User: How does this antibody Fv sit on its target, a glyoxalase/bleomycin resistance/dioxygenase family protein from Gammaproteobacteria?

Target: MDIQNQGIILNVFNFDKCVSFYKTVFNLPEMFTKIDGDFKLTCLEFGSSYLMLETGGVASESEKDISQNPTILRFNVASIQKALEHICKFDSNAKIIENDWGSIIRVIDPDGNPISIRDNSGFQRQMKI

Starting design: VH: QVQLVQSGAEVKKPGASVKVSCKASGYTYISNDIHWVRQAPGQGLEWVGWIFMNYRLAFYAQKFRGRVTMTRDTSISTAYMELSRLRSDDTAVYYCAREYVTPKRETDAFDPWGRGTLVTVSS VL: QAVLTQPPSVSGAPGQRVTISCTGSSSKIGDGYSVHWYQQLPGTAPKLLIYENNKRPSGVPDRFSGSKSGTSASLAITGLQAEDEADYYCQSFVYSLNESVFGGGTQLTVL

A model of the two together, with the target as the first chain:
């Protein structure tokens, strides 16, 4: 098998909100949108990969548990402090969580899917070990 | 059943600001956003913008950017629309509405609607 | 300048069938984009009549129906009744702009 690309399909309940959220909060450019009856998808650039949002998911009022969503989207950023300043415009409760391996910010999307924002320099140092 | 209860009619002078409120009551599903739509006398419906209730995230029609601000107070389930530097052509009924939600997904249709708030801008 | 184009008025006699068109560009109402319809009786808020091209919310009579083909959508009303005299609006969401747009509206007169 010759894998030439990779991506994530995220099934969402709140399609319009989730598309708007990822495009605005994470500045992910739209690649294309397809609507076929009740089925909708929007494919967003996701670094060198893609994030494809599709209808058919479920939503939660709070962060989904592992049985609802065992996956966490990860965004590595150049400056965790600048990321915090940006995220706080949308979620006033956002904070940096410090660990010995690096810093993260936790966010949830409009469906309650977990998102982790990570300092890229910490990730790079972790890889050199 | 969700009901949307809007604040009462307002009379303003040109150059002033107005703040209209929209309170959601009753049981609501997980979709927590409010859209604002206005209608000038004898005219059609014009979308003003939308706000997420769970985030400080709002989107405005290009025509209103720089003059409209949408906010919310989640503790009382209330959304607000503030329009500044009012002109006589801002005279309209201002509706709030929620996105219609099926058991399987959110739609981009609007149901229910508030009863509207008349804003009159005159000298 | 309406992004969605509707005829300004239509008329019909009681019991007849009328249709109201809603036409947009391929970038606004193209293959795959949903169209919704609203009825606005005089002095009232709009009421959702048809969503996602052809679906009726609970409580909307089946004499109201919708269809969509390419960049054009249509609302059909059969068995026309006096209480159907109202303004009718189509609406769609523009994903690239995160904006909703309405047609200019159609005044239905029952003769």
């Amino acid at each position: 098998m010759d894998i030439q690309n990779q991506g994530i399909i995220l099934n969402v309940f709140n399609f319009d909100k989730c598309v708007s959220f990822y495009k605005t909060v994470f500045n992910l450019p739209e690649m294309f949108t397809k609507i076929d009856g009740d089925f909708k998808l929007t494919c967003l650039e996701f670094g060198s990969s893609y994030l494809m949002l599709e209808t058919g998911g479920v939503a939660s009022e709070s962060e989904k548990d592992i049985s609802q969503n065992p996956t966490i989207l990860r965004f590595n950023v150049a400056s965790i402090q600048k990321a915090l300043e940006h995220i706080c415009k949308f979620d006033s409760n956002a904070k940096i969580i410090e660990n010995d391996w690096g810093s993260i910010i936790r966010v949830i999307d409009p469906d309650g899917n977990p998102i982790s924002i990570r300092d890229n320099s910490g990730f790079q140092r972790q890889m050199k070990i | 059943q969700v009901q949307l209860v809007q604040s009462g009619a307002e009379v303003k002078k040109p150059g002033a600001s107005v703040k209209v409120s929209c309170k959601a009551s009753g049981y609501t599903y997980i979709s927590n956003d409010i859209h604002w739509v206005r209608q000038a006398p004898g005219q059609g419906l014009e979308w003003v913008g939308w706000i997420f209730m769970n985030y400080r995230l709002a989107f405005y029609a290009q025509k209103f950017r720089g003059r409209v601000t949408m906010t919310r107070d989640t503790s009382i389930s209330t959304a607000y629309m503030e329009l500044s530097r009012l002109r006589s052509d801002d005279t309209a009924v201002y509706y709030c509405a929620r996105e219609y939600v099926t058991p399987k997904r959110e739609t981009d249709a609007f149901d229910p609607w508030g009863r509207g708030t008349l804003v009159t801008v005159s000298s | 300048q309406a992004v969605l184009t509707q005829p300004p008025s239509v008329s019909g006699a009681p019991g007849q069938r009328v249709t109201i068109s809603c036409t947009g560009s391929s970038s606004k109402i193209g293959d795959g984009y949903s169209v919704h319809w609203y009825q606005q009786l005089p002095g009232t808020a709009p009421k959702l009549l048809i969503y996602e091209n052809n679906k009726r919310p609970s409580g909307v009579p089946d004499r109201f129906s919708g269809s969509k083909s390419g960049t054009s959508a249509s609302l059909a009303i059969t068995g026309l009744q006096a209480e159907d005299e109202a303004d009718y609006y189509c609406q769609s969401f523009v994903y690239s702009l995160n904006e909703s747009v309405f047609g200019g509206g159609t005044q239905l007169t029952v003769l």

Expert: All structures and outcomes here are model predictions, so experiments might show something different. Numbering is sequential along each chain.

The Fv straddles the target helix carrying Asp16 and Lys17. Heavy Asp33, Glu99 and Glu106 form salt bridges with Lys17, while heavy Trp50 and light Phe93 rest against Asp16. CDR-H2 covers a largely hydrophobic patch of target Phe21, Thr24, Phe90 and Pro110.

User: What does heavy Arg56 to Trp do?

Expert: It is inferior to the start by the score. In CDR-H2, arginine hydrogen-bonds to target Ser92 and the backbones of Cys88 and Phe90. The variant has no reliable pose, but a rigid indole may fit this helix end poorly.

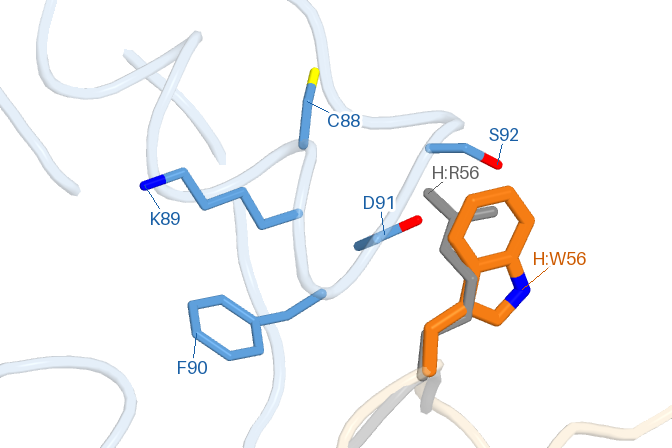
Heavy Arg56 to Trp beside target Cys88 through Ser92, with the old side chain gray, the new one orange and the target blue. In every panel, a dashed line is a polar contact in that particular model; the description keeps to bonds found in a majority of the models.

User: And its neighbor, heavy Leu57 to Val?

Expert: By the score, this is far inferior. Leucine touches target Phe21, Thr24 and Phe90. The variant cannot be placed confidently; shorter valine probably fails to fill that patch.

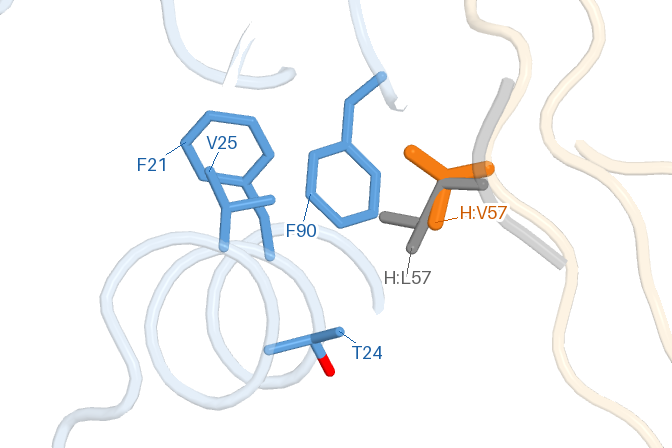
Heavy Leu57 to Val, laid onto the earlier pose, with target Phe21, Thr24 and Phe90.

User: What about light Gly32 to Asp?

Expert: This variant is superior by the score and becomes the current lead. The CDR-L1 glycine only grazes target Ile35, whereas aspartate lies against Lys34 and Ile35 and hydrogen-bonds to the Ile35 backbone. Catching this strand plausibly helps, although contacts also shift elsewhere: heavy Tyr27 gains a hydrogen bond to target Glu61, and light Lys55 loses its salt bridge to target Asp38.

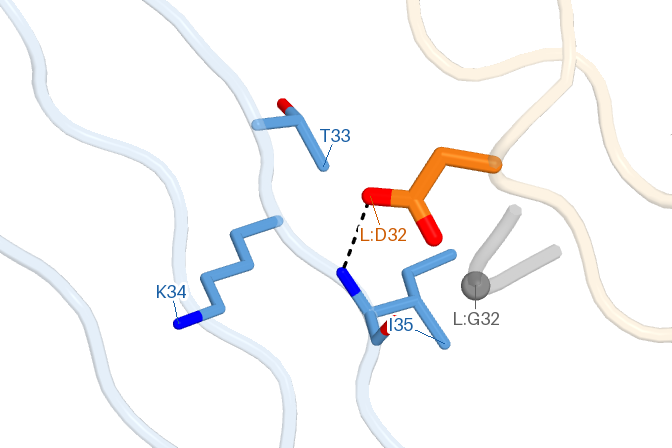
Light Gly32 to Asp beside target Thr33, Lys34 and Ile35.

User: How does heavy Leu57 to His fare?

Expert: It is far inferior to the current lead by the score. Leucine contacts target Thr24 and Phe90, and histidine yields no dependable pose. Together with valine, this suggests the site needs both reach and a nonpolar side chain.

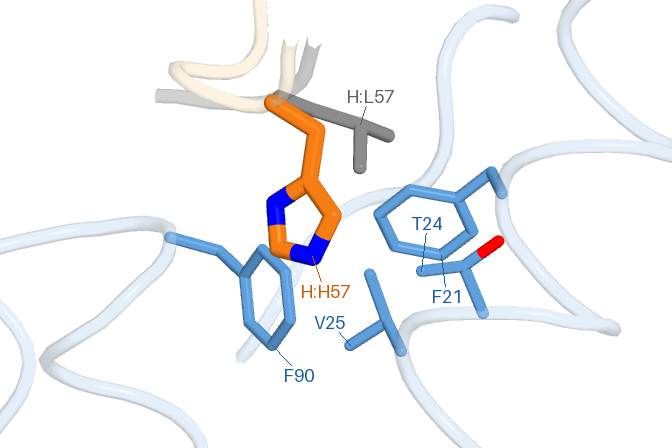
Heavy Leu57 to His, laid onto the earlier pose, with target Phe21, Thr24 and Phe90.

User: And heavy Thr107 to His, in CDR-H3?

Expert: The score rates it far inferior. Threonine only brushes target Asp16, and the variant's placement is uncertain, so the contacts do not explain the drop.

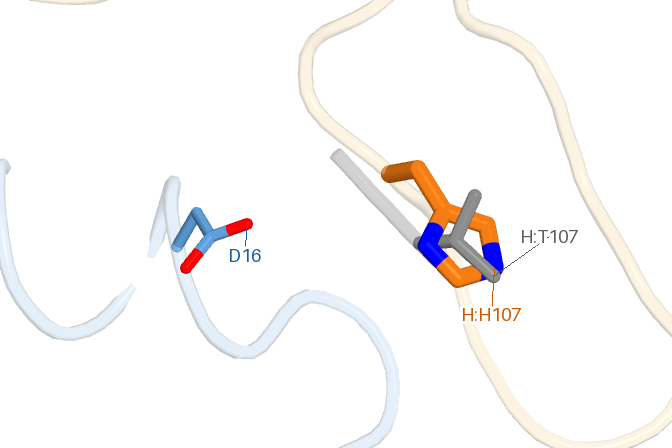
Heavy Thr107 to His near target Asp16.

User: What happens with heavy Asp108 to Gln?

Expert: That replacement is inferior by the score. This CDR-H3 aspartate forms a salt bridge with target Lys40; neutral glutamine instead touches and hydrogen-bonds to target Asp16. The charge pair seems more valuable, especially as heavy Arg105 now sits near the like-charged Lys40.

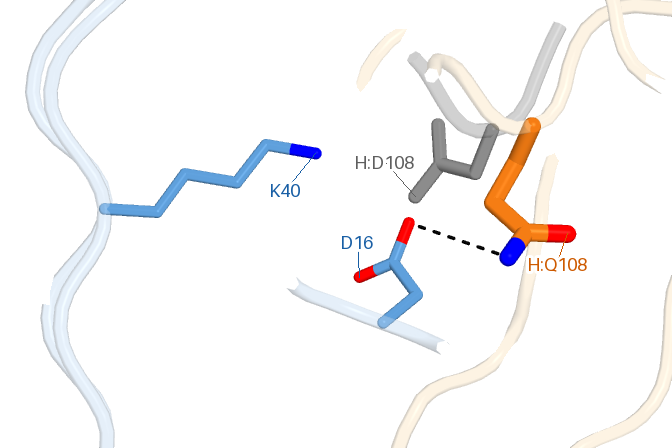
Heavy Asp108 to Gln with target Asp16 and Lys40.

User: How about heavy Phe59 to Pro?

Expert: It comes out far inferior by the score. The CDR-H2 phenylalanine lies across Ser20 and Thr24 on the target helix. No trustworthy pose emerges for proline, which may both remove that cover and distort the binder's backbone.

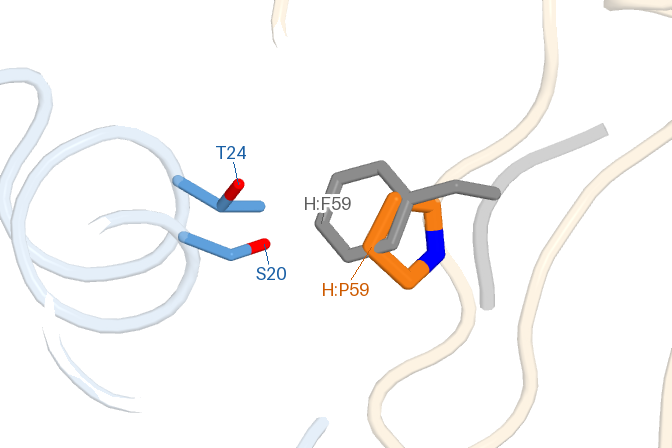
Heavy Phe59 to Pro with target Ser20 and Thr24.

User: And heavy Glu106 to Ala?

Expert: Superior by the score, this variant becomes the current lead. In CDR-H3, glutamate pairs with target Lys17 but also lies close to the negative Asp16. Alanine keeps the backbone hydrogen bond to target Phe13 and nestles against Phe13 and Asn14. Relief from repulsion probably outweighs the lost salt bridge, since heavy Asp33 and Glu99 still pair with Lys17.

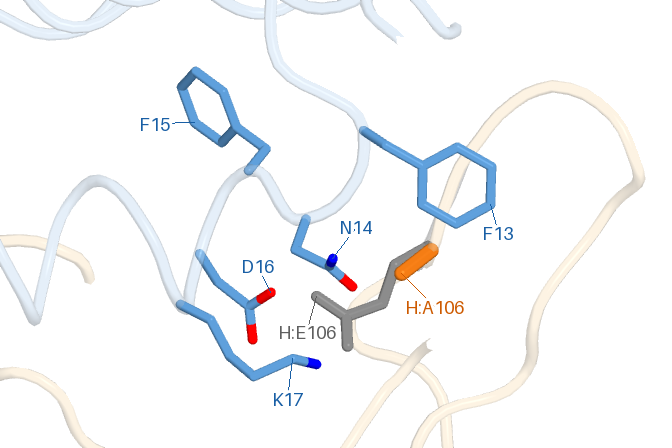
Heavy Glu106 to Ala beside target Phe13 through Lys17.

User: What does heavy Tyr55 to Pro do?

Expert: The result is far inferior by the score. This CDR-H2 tyrosine rests on target Phe21 and Pro110 and hydrogen-bonds to the backbones of Ile108 and Asp109. Proline keeps the packing but loses those bonds, suggesting that nonpolar contact alone is insufficient. It may also strain the loop.

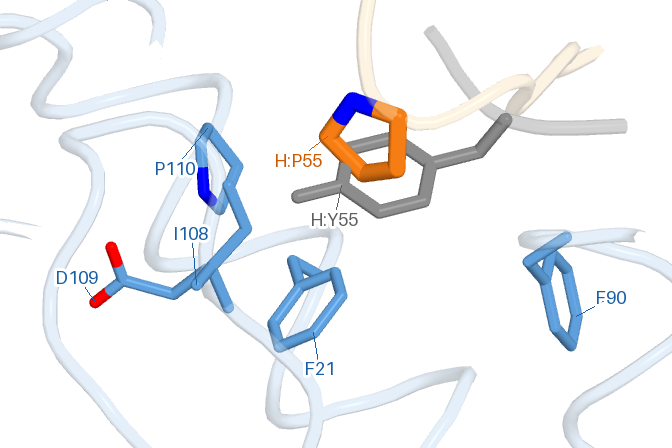
Heavy Tyr55 to Pro with target Phe21, Ile108, Asp109 and Pro110.

User: And light Phe93 to Leu, in CDR-L3?

Expert: By the score, it is far inferior. Phenylalanine presses against target Asp16, which leucine hardly reaches, and light Tyr95 also loses its packing there. The broad ring may both cover the helix and support that tyrosine.

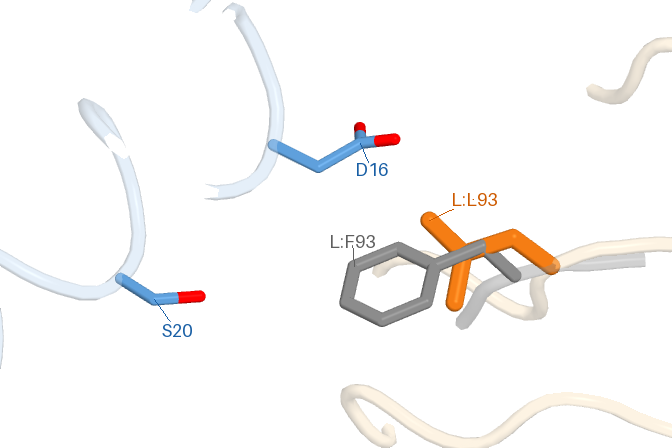
Light Phe93 to Leu with target Asp16 and Ser20.

User: What about light Asn98 to Gly?

Expert: This one is inferior by the score. The CDR-L3 asparagine hydrogen-bonds to target Ser20, while glycine scarcely meets it. The pose shifts and heavy Trp50 loses contact with target Asp16 and Ser20, so the bond may help align the Fv.

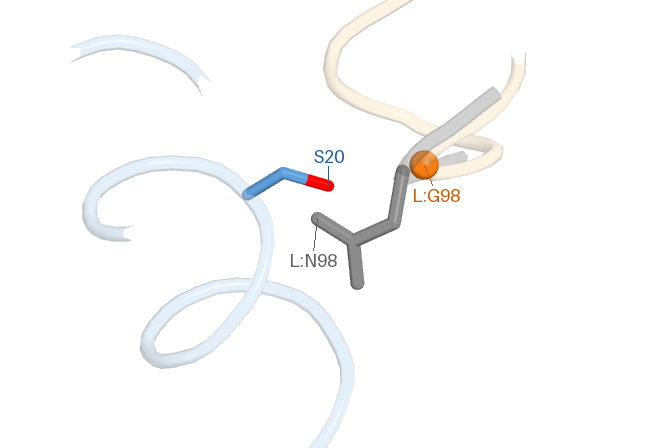
Light Asn98 to Gly near target Ser20, with the old binder laid onto the new pose.

User: How does light Asp32 to Glu compare?

Expert: It is about level by the score, so aspartate stays. In the current lead, aspartate only skims target Thr33 through Ile35. Longer glutamate lies against Thr33 and Lys34 and hydrogen-bonds to the Ile35 backbone, yet these closer contacts bring no clear gain.

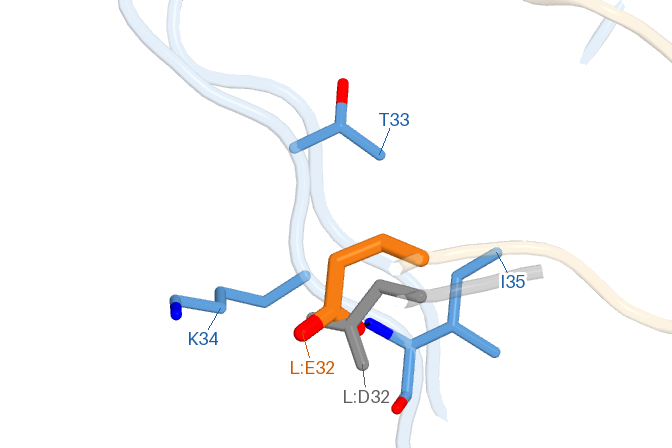
Light Asp32 to Glu beside target Thr33, Lys34 and Ile35.

User: And heavy Tyr55 to Asp?

Expert: The score marks it inferior. Aspartate holds no stable target contact, losing tyrosine's packing and hydrogen bonds, and heavy Arg56 loses its backbone bond to target Phe90. As with proline, a short side chain seems unable to do both of tyrosine's jobs.

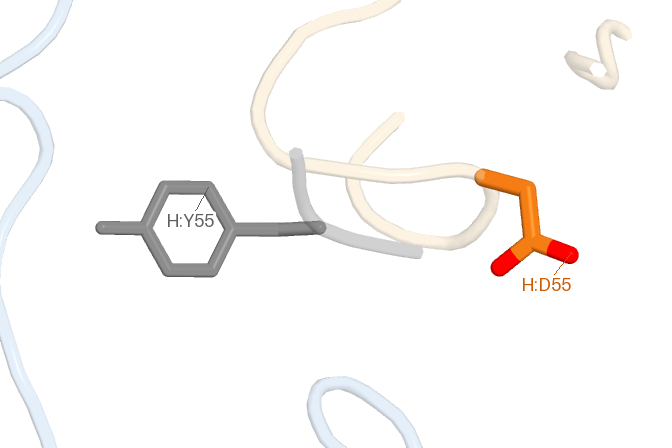
Heavy Tyr55 to Asp, with the old binder laid onto the new pose and no target residue close enough to draw.

User: What happens with light Asn98 to Ser?

Expert: It is superior by the score and is carried forward as the current lead. Serine, unlike glycine, preserves the hydrogen bond to target Ser20. Heavy Phe52 gains contact with target Pro110, and light Asp32 with target Ile35. Making the bond with a smaller side chain may let the Fv settle more snugly.

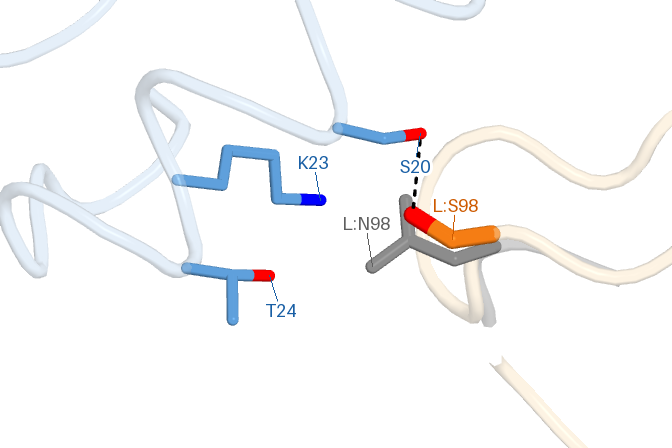
Light Asn98 to Ser with target Ser20, Lys23 and Thr24.

User: How about heavy Lys104 to Tyr?

Expert: The score is essentially unchanged, and lysine stays. Either residue at this CDR-H3 position only grazes target Phe13 and Gly57, which may be why the replacement matters little.

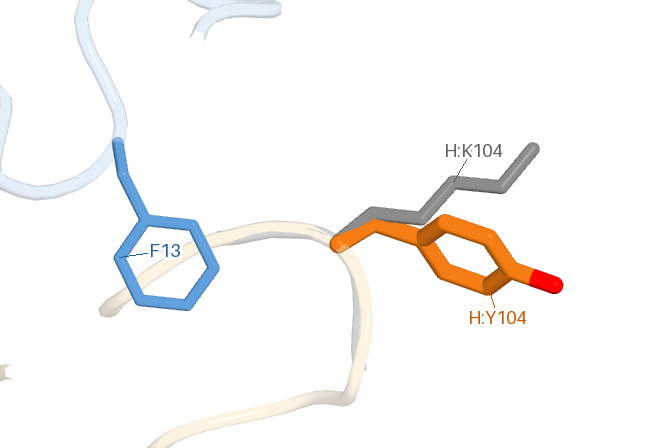
Heavy Lys104 to Tyr near target Phe13.

User: And light Lys55 to Arg?

Expert: The two are comparable by the score, so the current lead stands. In CDR-L2, lysine touches target Asp38, and arginine adds a salt bridge to it. That may count for little because heavy Arg105 already pairs with this loop residue.

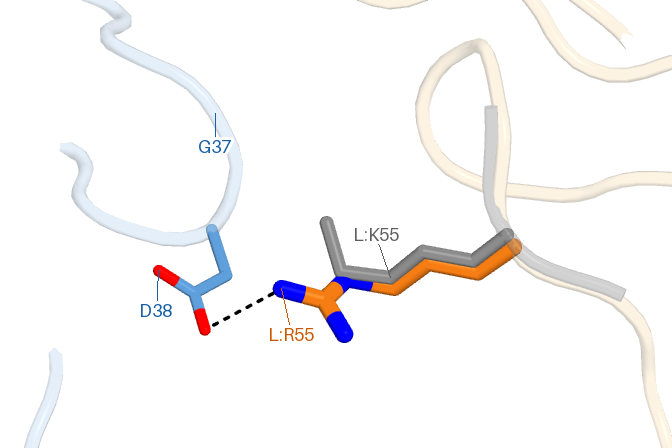
Light Lys55 to Arg with target Gly37 and Asp38.

User: Which design ranks highest overall?

Expert: The variant combining light Gly32 to Asp, heavy Glu106 to Ala and light Asn98 to Ser. It is far superior to the start by the score, and its interface is confidently predicted.

Final design: VH: QVQLVQSGAEVKKPGASVKVSCKASGYTYISNDIHWVRQAPGQGLEWVGWIFMNYRLAFYAQKFRGRVTMTRDTSISTAYMELSRLRSDDTAVYYCAREYVTPKRATDAFDPWGRGTLVTVSS VL: QAVLTQPPSVSGAPGQRVTISCTGSSSKIGDDYSVHWYQQLPGTAPKLLIYENNKRPSGVPDRFSGSKSGTSASLAITGLQAEDEADYYCQSFVYSLSESVFGGGTQLTVL

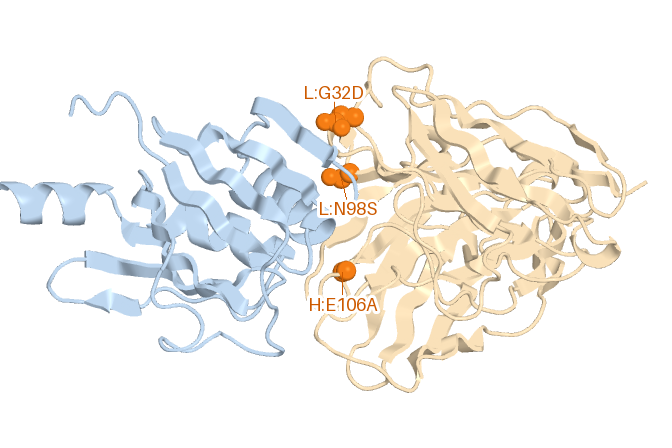
The whole final complex, with the target pale blue, the binder pale orange and side chains that differ from the start as orange spheres.

User: What does this target want from a binder?

Expert: The predictions favor aromatic and nonpolar cover on and beside the target helix: leucine at heavy 57, phenylalanine at heavy 59 and light 93, and tyrosine at heavy 55, which also bonds to the target backbone. Around these, they favor arginine at heavy 56, a small hydrogen-bonding residue at light 98, an acidic one at light 32, and aspartate at heavy 108 facing target Lys40.

Near target Asp16, they prefer alanine to glutamate at heavy 106 and threonine to histidine at heavy 107. They argue against shrinking the main packing residues, putting proline at heavy 55 or 59, or giving up the hydrogen bond to target Ser20.